# Side-chain changes at a nanobody's interface with a glycosyl hydrolase family 2 protein

The target was a protein containing a glycosyl hydrolase family 2 sugar-binding domain, and the sequence used may represent only one of its domains.

Target sequence: MPEHWIRLRGGWEWQTGAADADVAIKRPVTLPIEWPVVGQAGPVRLLRRFGCPPIDPLRESLTLRLEKVPGLLAVQLNGHVLEGPLDETLTFRLAPESIGPLLAKNLLILEVDPTRATRPGETWGQIALIVDAPKRG

The binder was a nanobody (VHH) of 119 residues.

Starting sequence: QVQLQESGGGLVQSGGSLRLSCAASRNVRISYPVGWYRQAPGNQRELVASISLSGSTDYVDSVKGRFTISRDIAENTVYLQMNSLNPEDTAVYYCKGDLVYDGDLDTYWGKGTQVTVSS

Here is the predicted structure of the unmutated complex.
């Protein structure tokens, strides 16, 4: 089977505010989005819940791919910080030995520096899960 | 159950040091940010230090240079190293953080740990 992509467009929640601020702002967003030029100062969190894709874990693997994510500071899946060099395009293999098995309900969190994310006329955040084709057989 | 737990408080002489720990229950992961707060008698609870998901830190001015927030992601623990303590640092110290379990995210406070600095 060829690989296929599951785009994570809707269902994101945008959160802003300092840890001690009572003025945290939460709103739904769809990605990709044109990042507001006049954004909050502190870091922004983007949260996305997703169900486990119907995959055969013995024959298929899952990769998280992020494209056009300037200002990305960190990625966390189900409480596991995903390590690797941060760039505007990056991938993370979602291997059970590193992050545990995917759950029926998963939580993806991105932390973003809004001052680096703003690019007039450009959209931010093409986020997808990639189901790789069977490897042998 | 799901909880945050502080440890490391106690009585210390002025100029001394203490290290506080904040750990989440088994099978629960810290999501960040995590903050250390303190509350002296008669005062409001105030943020002292915070650490974000990316590892960025922030401090209230009165503790800069004396306190250091840090974390051990593998041990699911956040620390507050407190040096050059003075009596005005006397307070109950709390950690606050978002915890992730079974795809859910909720905010929790620890029960607090007393820090007393004698002159």
């Amino acid at each position: 089977m060829p690989e296929h992509w599951i785009r994570l467009r809707g269902g994101w929640e945008w959160q802003t505010g300092a840890a001690d601020a009572d003025v945290a702002i939460k709103r739904p967003v769809t990605l990709p989005i044109e990042w507001p030029v006049v954004g909050q100062a502190g870091p922004v969190r983007l949260l996305r819940r997703f169900g486990c894709p119907p995959i055969d874990p013995l024959r298929e693997s899952l990769t998280l791919r992020l494209e056009k994510v300037p200002g990305l500071l960190a990625v966390q899946l189900n409480g596991h910080v995903l390590e690797g060099p941060l760039d505007e395009t990056l991938t993370f293999r979602l291997a059970p030995e590193s992050i545990g098995p995917l759950l029926a309900k998963n939580l993806l969190i991105l932390e973003v520096d809004p001052t680096r994310a703003t690019r007039p006329g450009e959209t931010w955040g093409q986020i997808a899960l990639i189901v790789d084709a069977p490897k042998r057989g | 159950q799901v909880q945050l737990q502080e440890s490391g408080g106690g009585l210390v002489q002025s100029g001394g040091s203490l290290r506080l720990s904040c750990a989440a229950s088994r099978n629960v992961r810290i999501s960040y940010p995590v903050g250390w707060y303190r509350q002296a008698p008669g005062n409001q609870r105030e943020l002292v230090a915070s650490i974000s998901l990316s590892g960025s830190t922030d401090y209230v001015d009165s503790v800069k240079g004396r306190f250091t927030i840090s974390r051990d992601i593998a041990e699911n623990t956040v620390y507050l190293q407190m040096n050059s303590l003075n009596p005005e640092d006397t307070a109950v110290y709390y950690c606050k953080g978002d915890l992730v379990y079974d795809g859910d995210l909720d905010t929790y406070w620890g029960k607090g740990t007393q820090v007393t600095v004698s002159s």

The site centred on target strands carrying Arg45, Leu73 to Gln76 and Lys105 to Glu111, flanked by loops around Ala19 and Gly79. Numbering is sequential along each chain and follows no antibody scheme. All structures and binding outcomes here were computed, not measured. Each design was built from, and compared with, the best one so far, called the incumbent. Changes always refer to binder residues.

## CDR1 and CDR3 at the strands

The first change was S31A in CDR1, where Ser31 had hydrogen-bonded to the target's Gln76. With S31A in place, predicted binding was stronger than for the starting design, and it became the incumbent. Ala31 only grazed the target's Arg45, Gln76 and Ile109, and CDR2 lost hydrogen bonds to the target's Glu111. The contacts did not explain the gain.

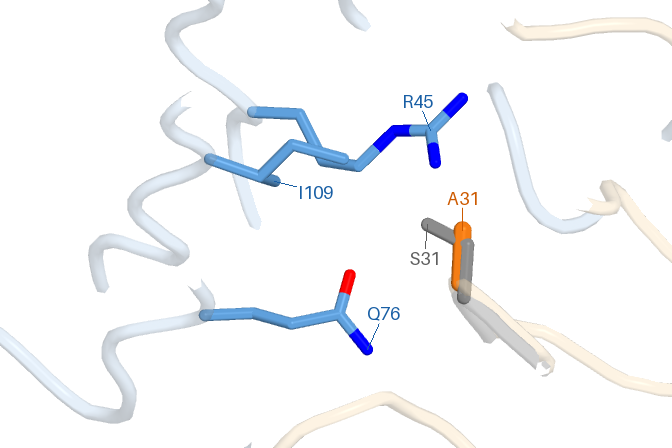
S31A beside target residues Arg45, Gln76 and Ile109, with the old side chain in gray, the new one in orange and the target's residues in blue. Dashes in these pictures mark polar contacts in a single prediction; the text follows the consensus of the predictions, so the two can differ.

V100A+D104I altered CDR3. Val100 had packed against the target's Asn78, Gly79 and Leu107, and Asp104 had formed a salt bridge with its Lys105. The predicted outcome for engagement of the target was a large loss. Ala100 reached only Asn78, and Ile104 merely brushed the target's Leu103. Reduced packing and the missing charge pair could each have contributed.

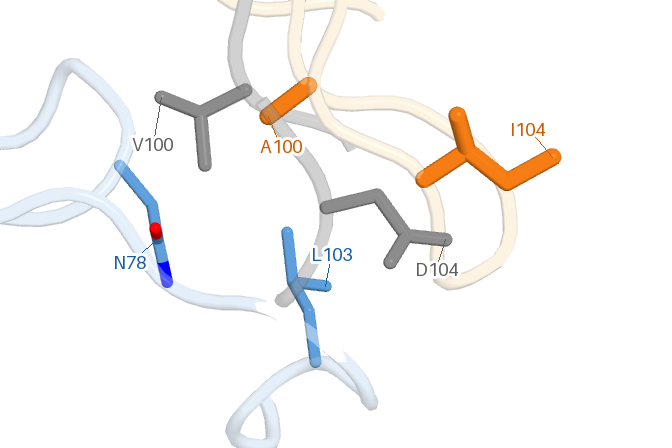
V100A+D104I near target residues Asn78 and Leu103, with the old binder laid onto the new pose.

## CDR2 and neighbouring contacts

S52Y+S56R replaced a CDR2 serine that barely reached the target's Glu111 and another with no steady contact. This design's modelled grip was tighter than before, and both changes were carried forward. Tyr52 packed on the target's Pro43 and Glu111, while Arg56 lay against its Leu73 and formed a salt bridge with its Asp113. The longer side chains probably reached surface that the serines had left unused, though their shares were not separated.

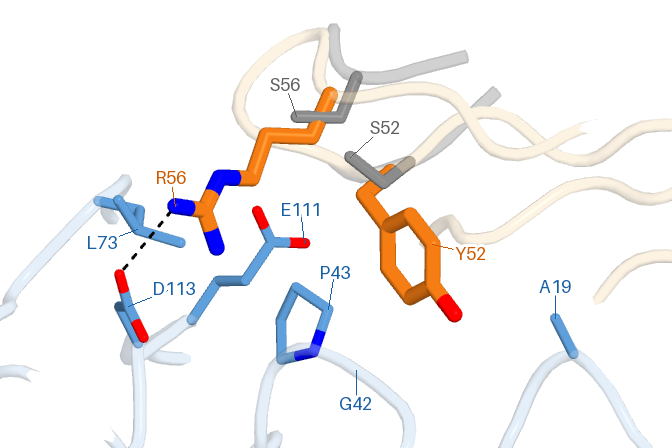
S52Y+S56R with target residues Pro43, Leu73, Glu111 and Asp113.

In S50Y+D98T, the replaced residues were CDR2 Ser50, which grazed the target's Ala19, and CDR3 Asp98, which paired with its Arg45. The design was predicted to be a worse binder and was dropped. Tyr50 packed on Ala19, but the binder's framework Tyr37 lost its hydrogen bond to that residue's backbone, and neutral Thr98 could not keep the salt bridge. The added packing apparently did not offset these losses.

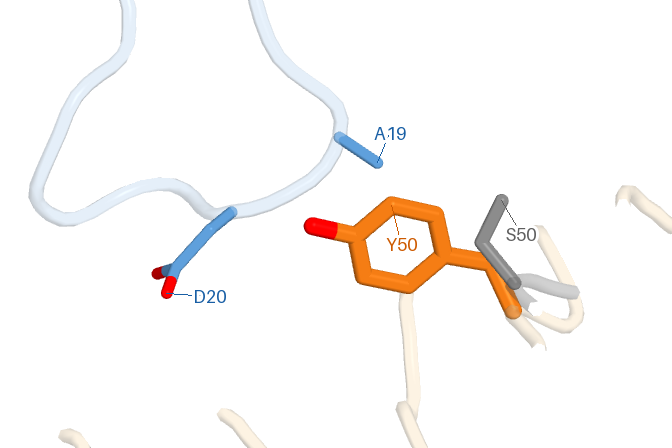
S50Y beside target residues Ala19 and Asp20.

L53E changed a CDR2 leucine that packed on the target's Ala74, Gln76 and Glu111 and made a backbone hydrogen bond to Glu111. With this change included, the binder was expected to fall far short of the incumbent. Glu53 kept the backbone bond and added a hydrogen bond to Gln76, but the binder's Arg56 and Asp104 lost their salt bridges. A carboxylate was probably ill suited to a partly nonpolar patch beside an acidic residue.

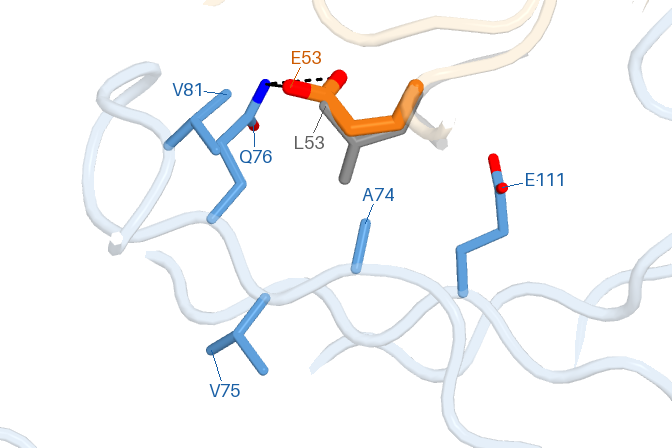
L53E among target residues Ala74, Gln76, Val81 and Glu111.

## Backbone pairing and nonpolar packing

Y32W+L105P changed CDR1 Tyr32, whose backbone bonded to the target's Arg45, and CDR3 Leu105, which packed on its Leu107. With both in place, predicted binding was much weaker than for the incumbent. Pro105 still touched Leu107, but Trp32 now bonded through its backbone to the target's Gln76, and the binder's Ile30 lost its own bond there. CDR1 appeared to have shifted, whether through the larger ring or through proline's constraint on CDR3.

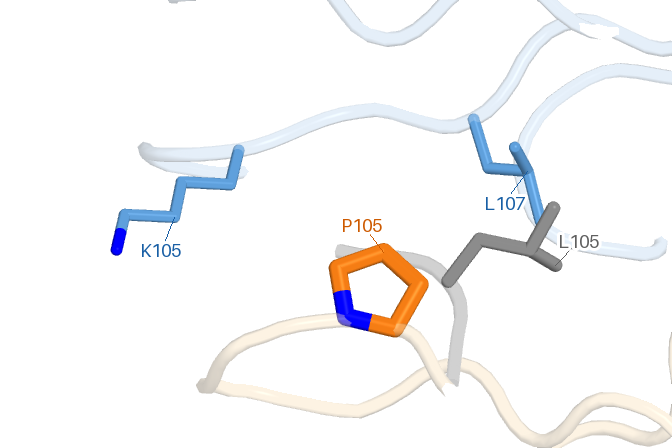
L105P near target residues Lys105 and Leu107, with the old binder laid onto the new pose.

S54R+D58Y+V100I spanned CDR2 and CDR3. Ser54 had packed on the target's Leu73 and bonded to its Glu111 through both backbone and side chain. Asp58 had grazed the target's Ala41, and Val100 had packed on its Asn78, Gly79 and Leu107. The computed outcome was a large loss. Arg54 bonded to the Leu73 backbone instead of Glu111, Tyr58 found no steady partner, and Ile100 traded Gly79 for the target's Ile109. Backbone bonds from binder residues 30, 32 and 53 also vanished, suggesting that arginine fitted poorly in the serine's place, though it was not tested alone.

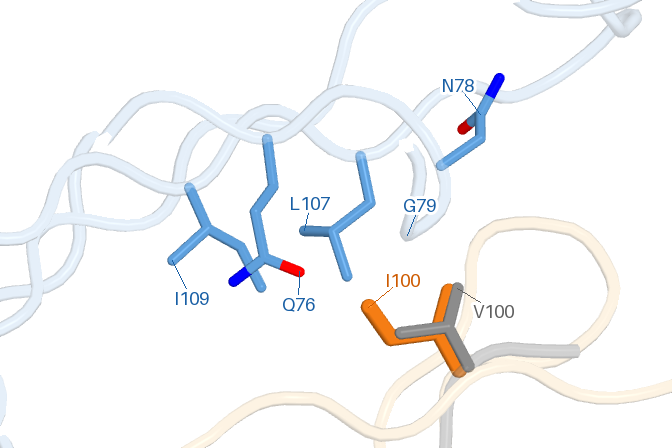
V100I with target residues Asn78, Gly79, Leu107 and Ile109.

L53V shortened the leucine lying on the target's Ala74, Gln76 and Glu111. The modelled grip was looser than before. Val53 still packed on Ala74 and Gln76 but no longer engaged Glu111, and the binder's Ser54 lost its backbone bond to that glutamate. Together with L53E, this suggested that the position needed both leucine's reach and its nonpolar character.

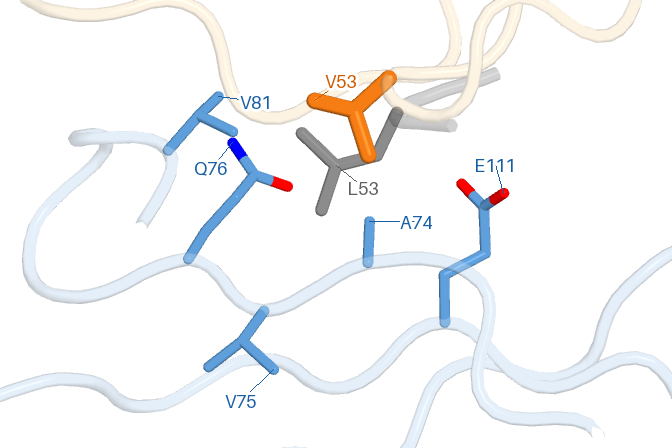
L53V among target residues Ala74, Val75, Gln76 and Glu111.

## Around the target's Ala19 and Pro43

Y52V replaced the CDR2 ring that packed on the target's Pro43 and Glu111. The design was predicted to be a far worse binder. Val52 touched only Glu111, and the binder's Tyr37 lost its bond to the target's Ala19 backbone. Aromatic rings pack well against proline, and valine was probably too short to provide that support.

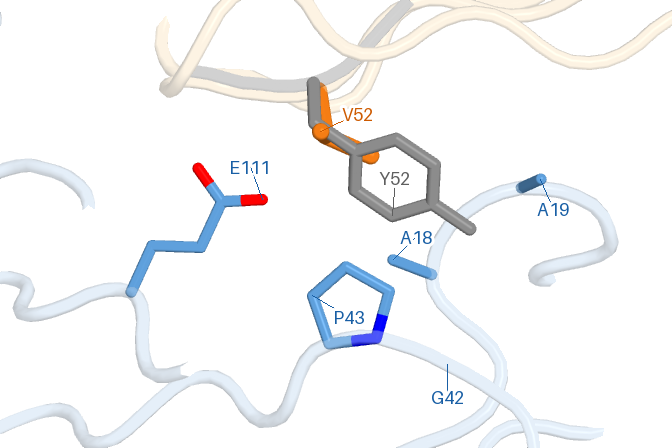
Y52V with target residues Ala19, Pro43 and Glu111.

K96F changed a lysine at the base of CDR3 that lightly touched the target's Ala18 and Ala21. Carrying it, the binder was expected to underperform the incumbent. Phe96 packed on the target's Ala19 and Ala21, and the binder's Pro33 gained contact with its Arg45. These added contacts did not account for the decline.

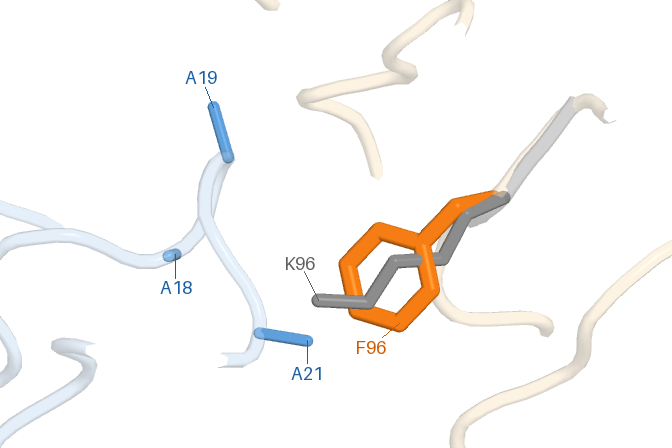
K96F beside target residues Ala18, Ala19 and Ala21.

A31S+Y52R replaced the alanine that grazed the target's Arg45, Gln76 and Ile109, and the tyrosine on its Pro43 and Glu111. With the pair in place, predicted binding was weaker than for the incumbent. Ser31 regained its hydrogen bond to Gln76. Arg52 packed on the target's Ala19, Pro43 and Glu111 without forming a salt bridge, and the binder's Tyr37 lost its bond to Ala19. Serine had already fared worse than alanine at position 31, so arginine's share was uncertain.

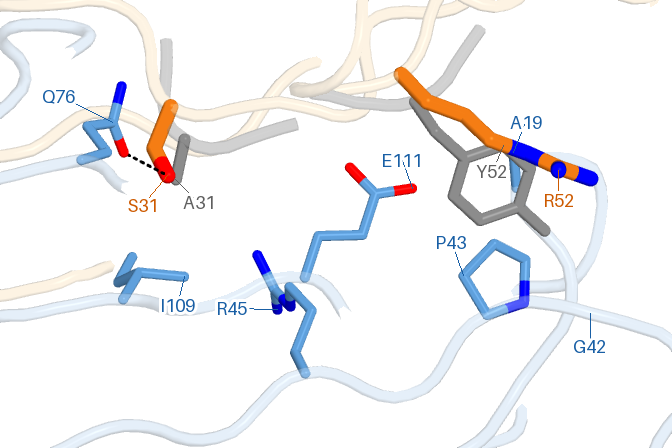
A31S+Y52R with target residues Ala19, Pro43, Gln76 and Glu111.

## Charged residues and their surroundings

Y52H+D98R+G103I altered Tyr52 on the target's Pro43 and Glu111, Asp98 opposite its Arg45, and CDR3 Gly103, which skimmed the surface near its Arg49 and Lys105. The predicted outcome for engagement was a loss. His52 packed only on the target's Ala19, Ile103 packed on Lys105, and Arg98 sat close to the like charge of Arg49. Exchanging a salt bridge for repulsion was a plausible cause, as was leaving Pro43 uncovered.

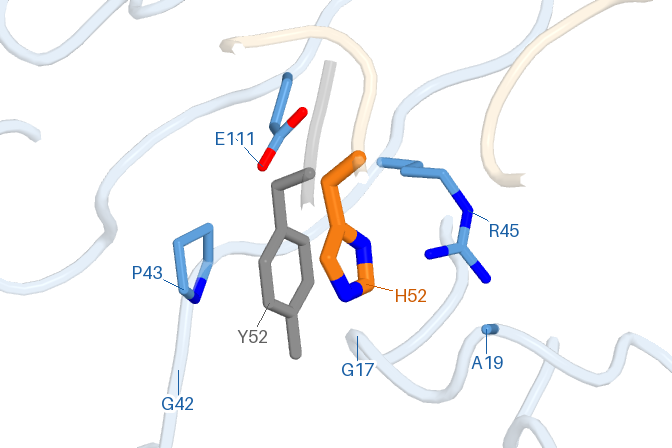
Y52H with target residues Ala19, Pro43 and Glu111.

D98E+D104M+L105Y changed the CDR3 aspartates paired with the target's Arg45 and Lys105, and the leucine on its Leu107. The computed grip was looser than before. Tyr105 packed on the target's Leu47 and Leu107, but neither Glu98 nor Met104 held a steady contact. Glutamate kept the charge yet lost the salt bridge, suggesting that side-chain length also mattered at position 98.

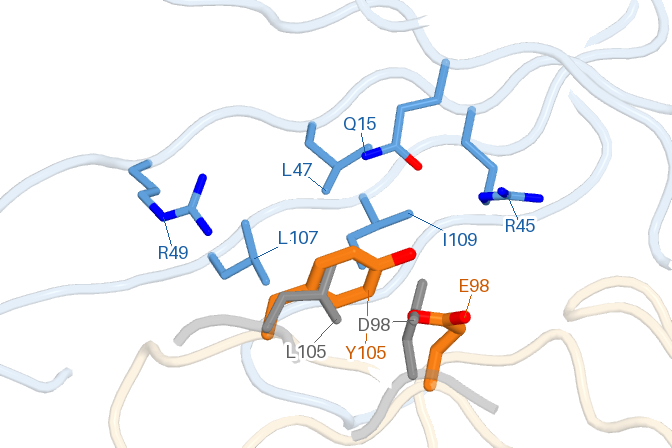
D98E and L105Y with target residues Arg45, Leu47, Arg49 and Leu107.

R29S+S54N replaced CDR1 Arg29, which packed on the target's Gly79, and Ser54, which touched its Leu73 and bonded to its Glu111. The design was predicted to bind far less well. Ser29 still met Gly79. Asn54 kept the packing and backbone bond but lacked the side-chain bond to Glu111, and the binder's Arg56 lost the target's Leu73 and Asp113. As with S54R, a larger residue may have unsettled CDR2, although R29S could have contributed.

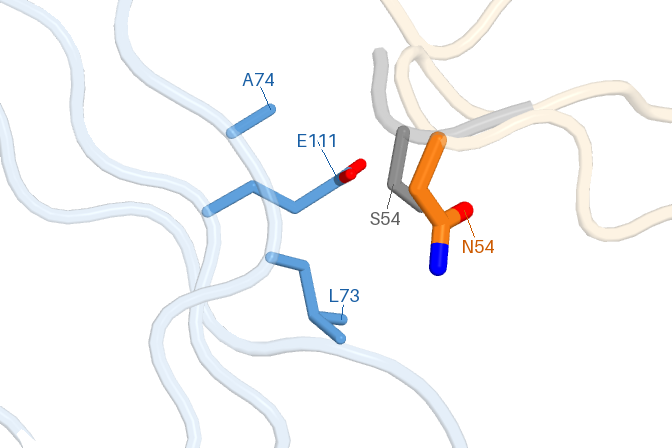
S54N beside target residues Leu73, Ala74 and Glu111.

## The Asn78–Gly79 loop and the wider interface

V28F+Y32W+V100L changed CDR1 Val28, which had no steady contact, Tyr32, backbone-bonded to the target's Arg45, and Val100, beside its Asn78, Gly79 and Leu107. With all three included, the binder was expected to outbind the incumbent, and it took over that role. Phe28 made no steady contact, Trp32 kept the backbone bond, and Leu100 packed only on Asn78. The binder's Ala31 gained a backbone bond to Arg45, so CDR1 may have been better seated, but no single change could be credited. The tolerance of Trp32 here pointed to proline as the likelier problem in Y32W+L105P.

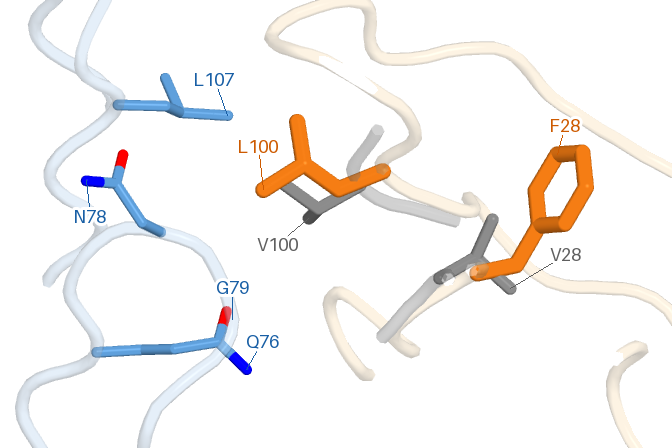
V28F and V100L with target residues Gln76, Asn78, Gly79 and Leu107.

R29E+R56K+L105A changed Arg29 on the target's Gly79, Arg56 on its Leu73 and Asp113, and Leu105 on its Leu107. With these in place, predicted binding was much weaker than for the new incumbent. Glu29 and Ala105 scarcely touched the target. Lys56 packed on the target's Pro43 and made no salt bridge, despite retaining a positive charge. Contacts thinned in every CDR, so the loss may have been cumulative.

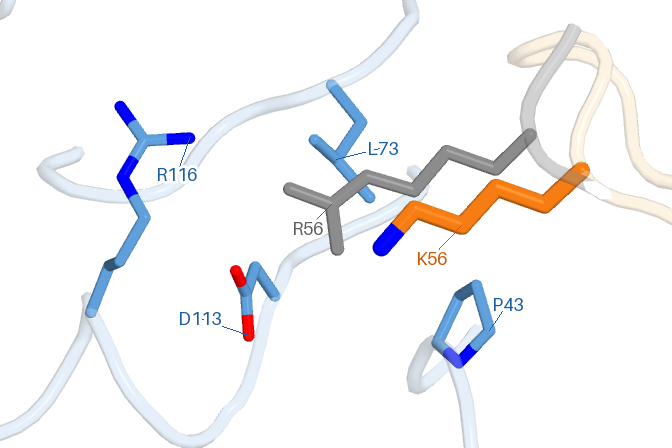
R56K with target residues Pro43, Leu73, Asp113 and Arg116.

A31T+W32F+Y52S replaced the CDR1 residues backbone-bonded to the target's Arg45, and the tyrosine that now covered its Ala19, Pro43 and Glu111. The modelled outcome was a loss. Thr31 hydrogen-bonded to Arg45 and packed on the target's Ile109, Phe32 kept its backbone bond, and Ser52 bonded to Glu111. In line with Y52V, the missing ring packing was a likely cause.

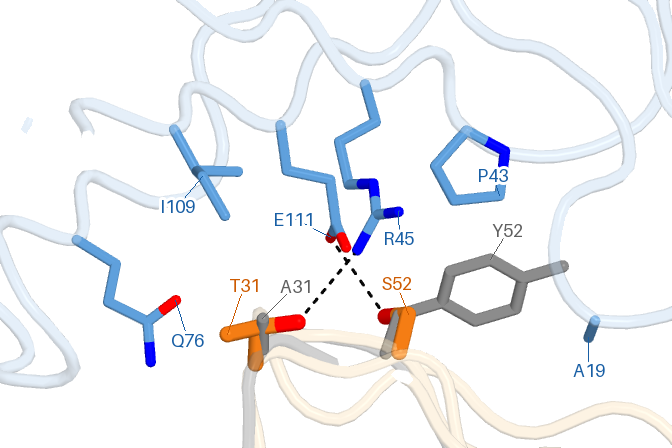
A31T+Y52S with target residues Pro43, Arg45, Ile109 and Glu111.

R29K+S50E+L100V changed Arg29 on the target's Gly79, Ser50 near its Ala19, and Leu100 on its Asn78. The predicted grip was looser than before. Lys29 and Val100 kept the same partners, while Glu50 packed on Ala19 and the binder's Pro33 lost contact there. As with S50Y, a larger side chain may have crowded this loop, but the effect was not isolated.

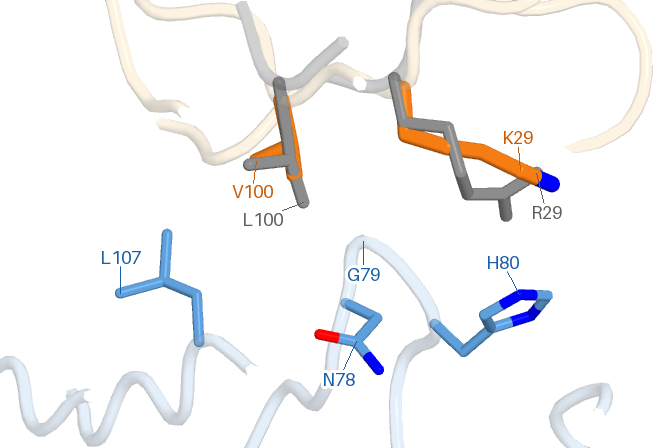
R29K and L100V with target residues Asn78, Gly79, His80 and Leu107.

## What the target favored

The best design overall carried V28F+S31A+Y32W+S52Y+S56R+V100L. It was predicted to bind far better than the starting nanobody, and its interface was modelled with confidence.

Final sequence: QVQLQESGGGLVQSGGSLRLSCAASRNFRIAWPVGWYRQAPGNQRELVASIYLSGRTDYVDSVKGRFTISRDIAENTVYLQMNSLNPEDTAVYYCKGDLLYDGDLDTYWGKGTQVTVSS

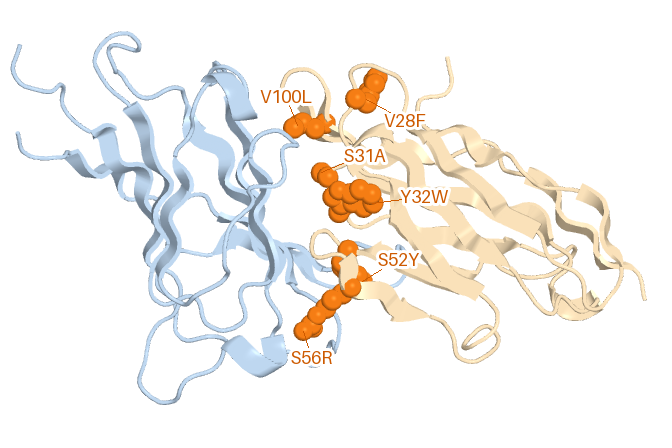
The whole final complex, with the target in pale blue, the binder in pale orange and the side chains that differ from the start as orange spheres.

The clearest predicted preferences lay in CDR2. Single changes supported tyrosine at position 52, over the target's Pro43, and leucine at 53, against its Ala74 and Gln76. Combined changes suggested a small hydroxyl at 54 for the target's Glu111 and arginine at 56 for its Asp113.

CDR1 held the target's Gln76 and Arg45 through backbone bonds from positions 30 to 32. The predictions favored alanine over serine at 31, while Phe28, Trp32 and CDR3 Leu100 were supported only as a group. They also favored Lys96 over phenylalanine and, less directly, aspartates at 98 and 104 facing the target's Arg45 and Lys105, with leucine at 105 on its Leu107.

The predictions disfavored a short side chain at 52 and an acidic or shortened one at 53. Designs that enlarged 50 or 54, replaced Arg29, or put a positive charge at 98 or proline at 105 also fared worse, always alongside other changes. Preserving charge did not guarantee a salt bridge, and added contacts did not reliably improve predicted binding.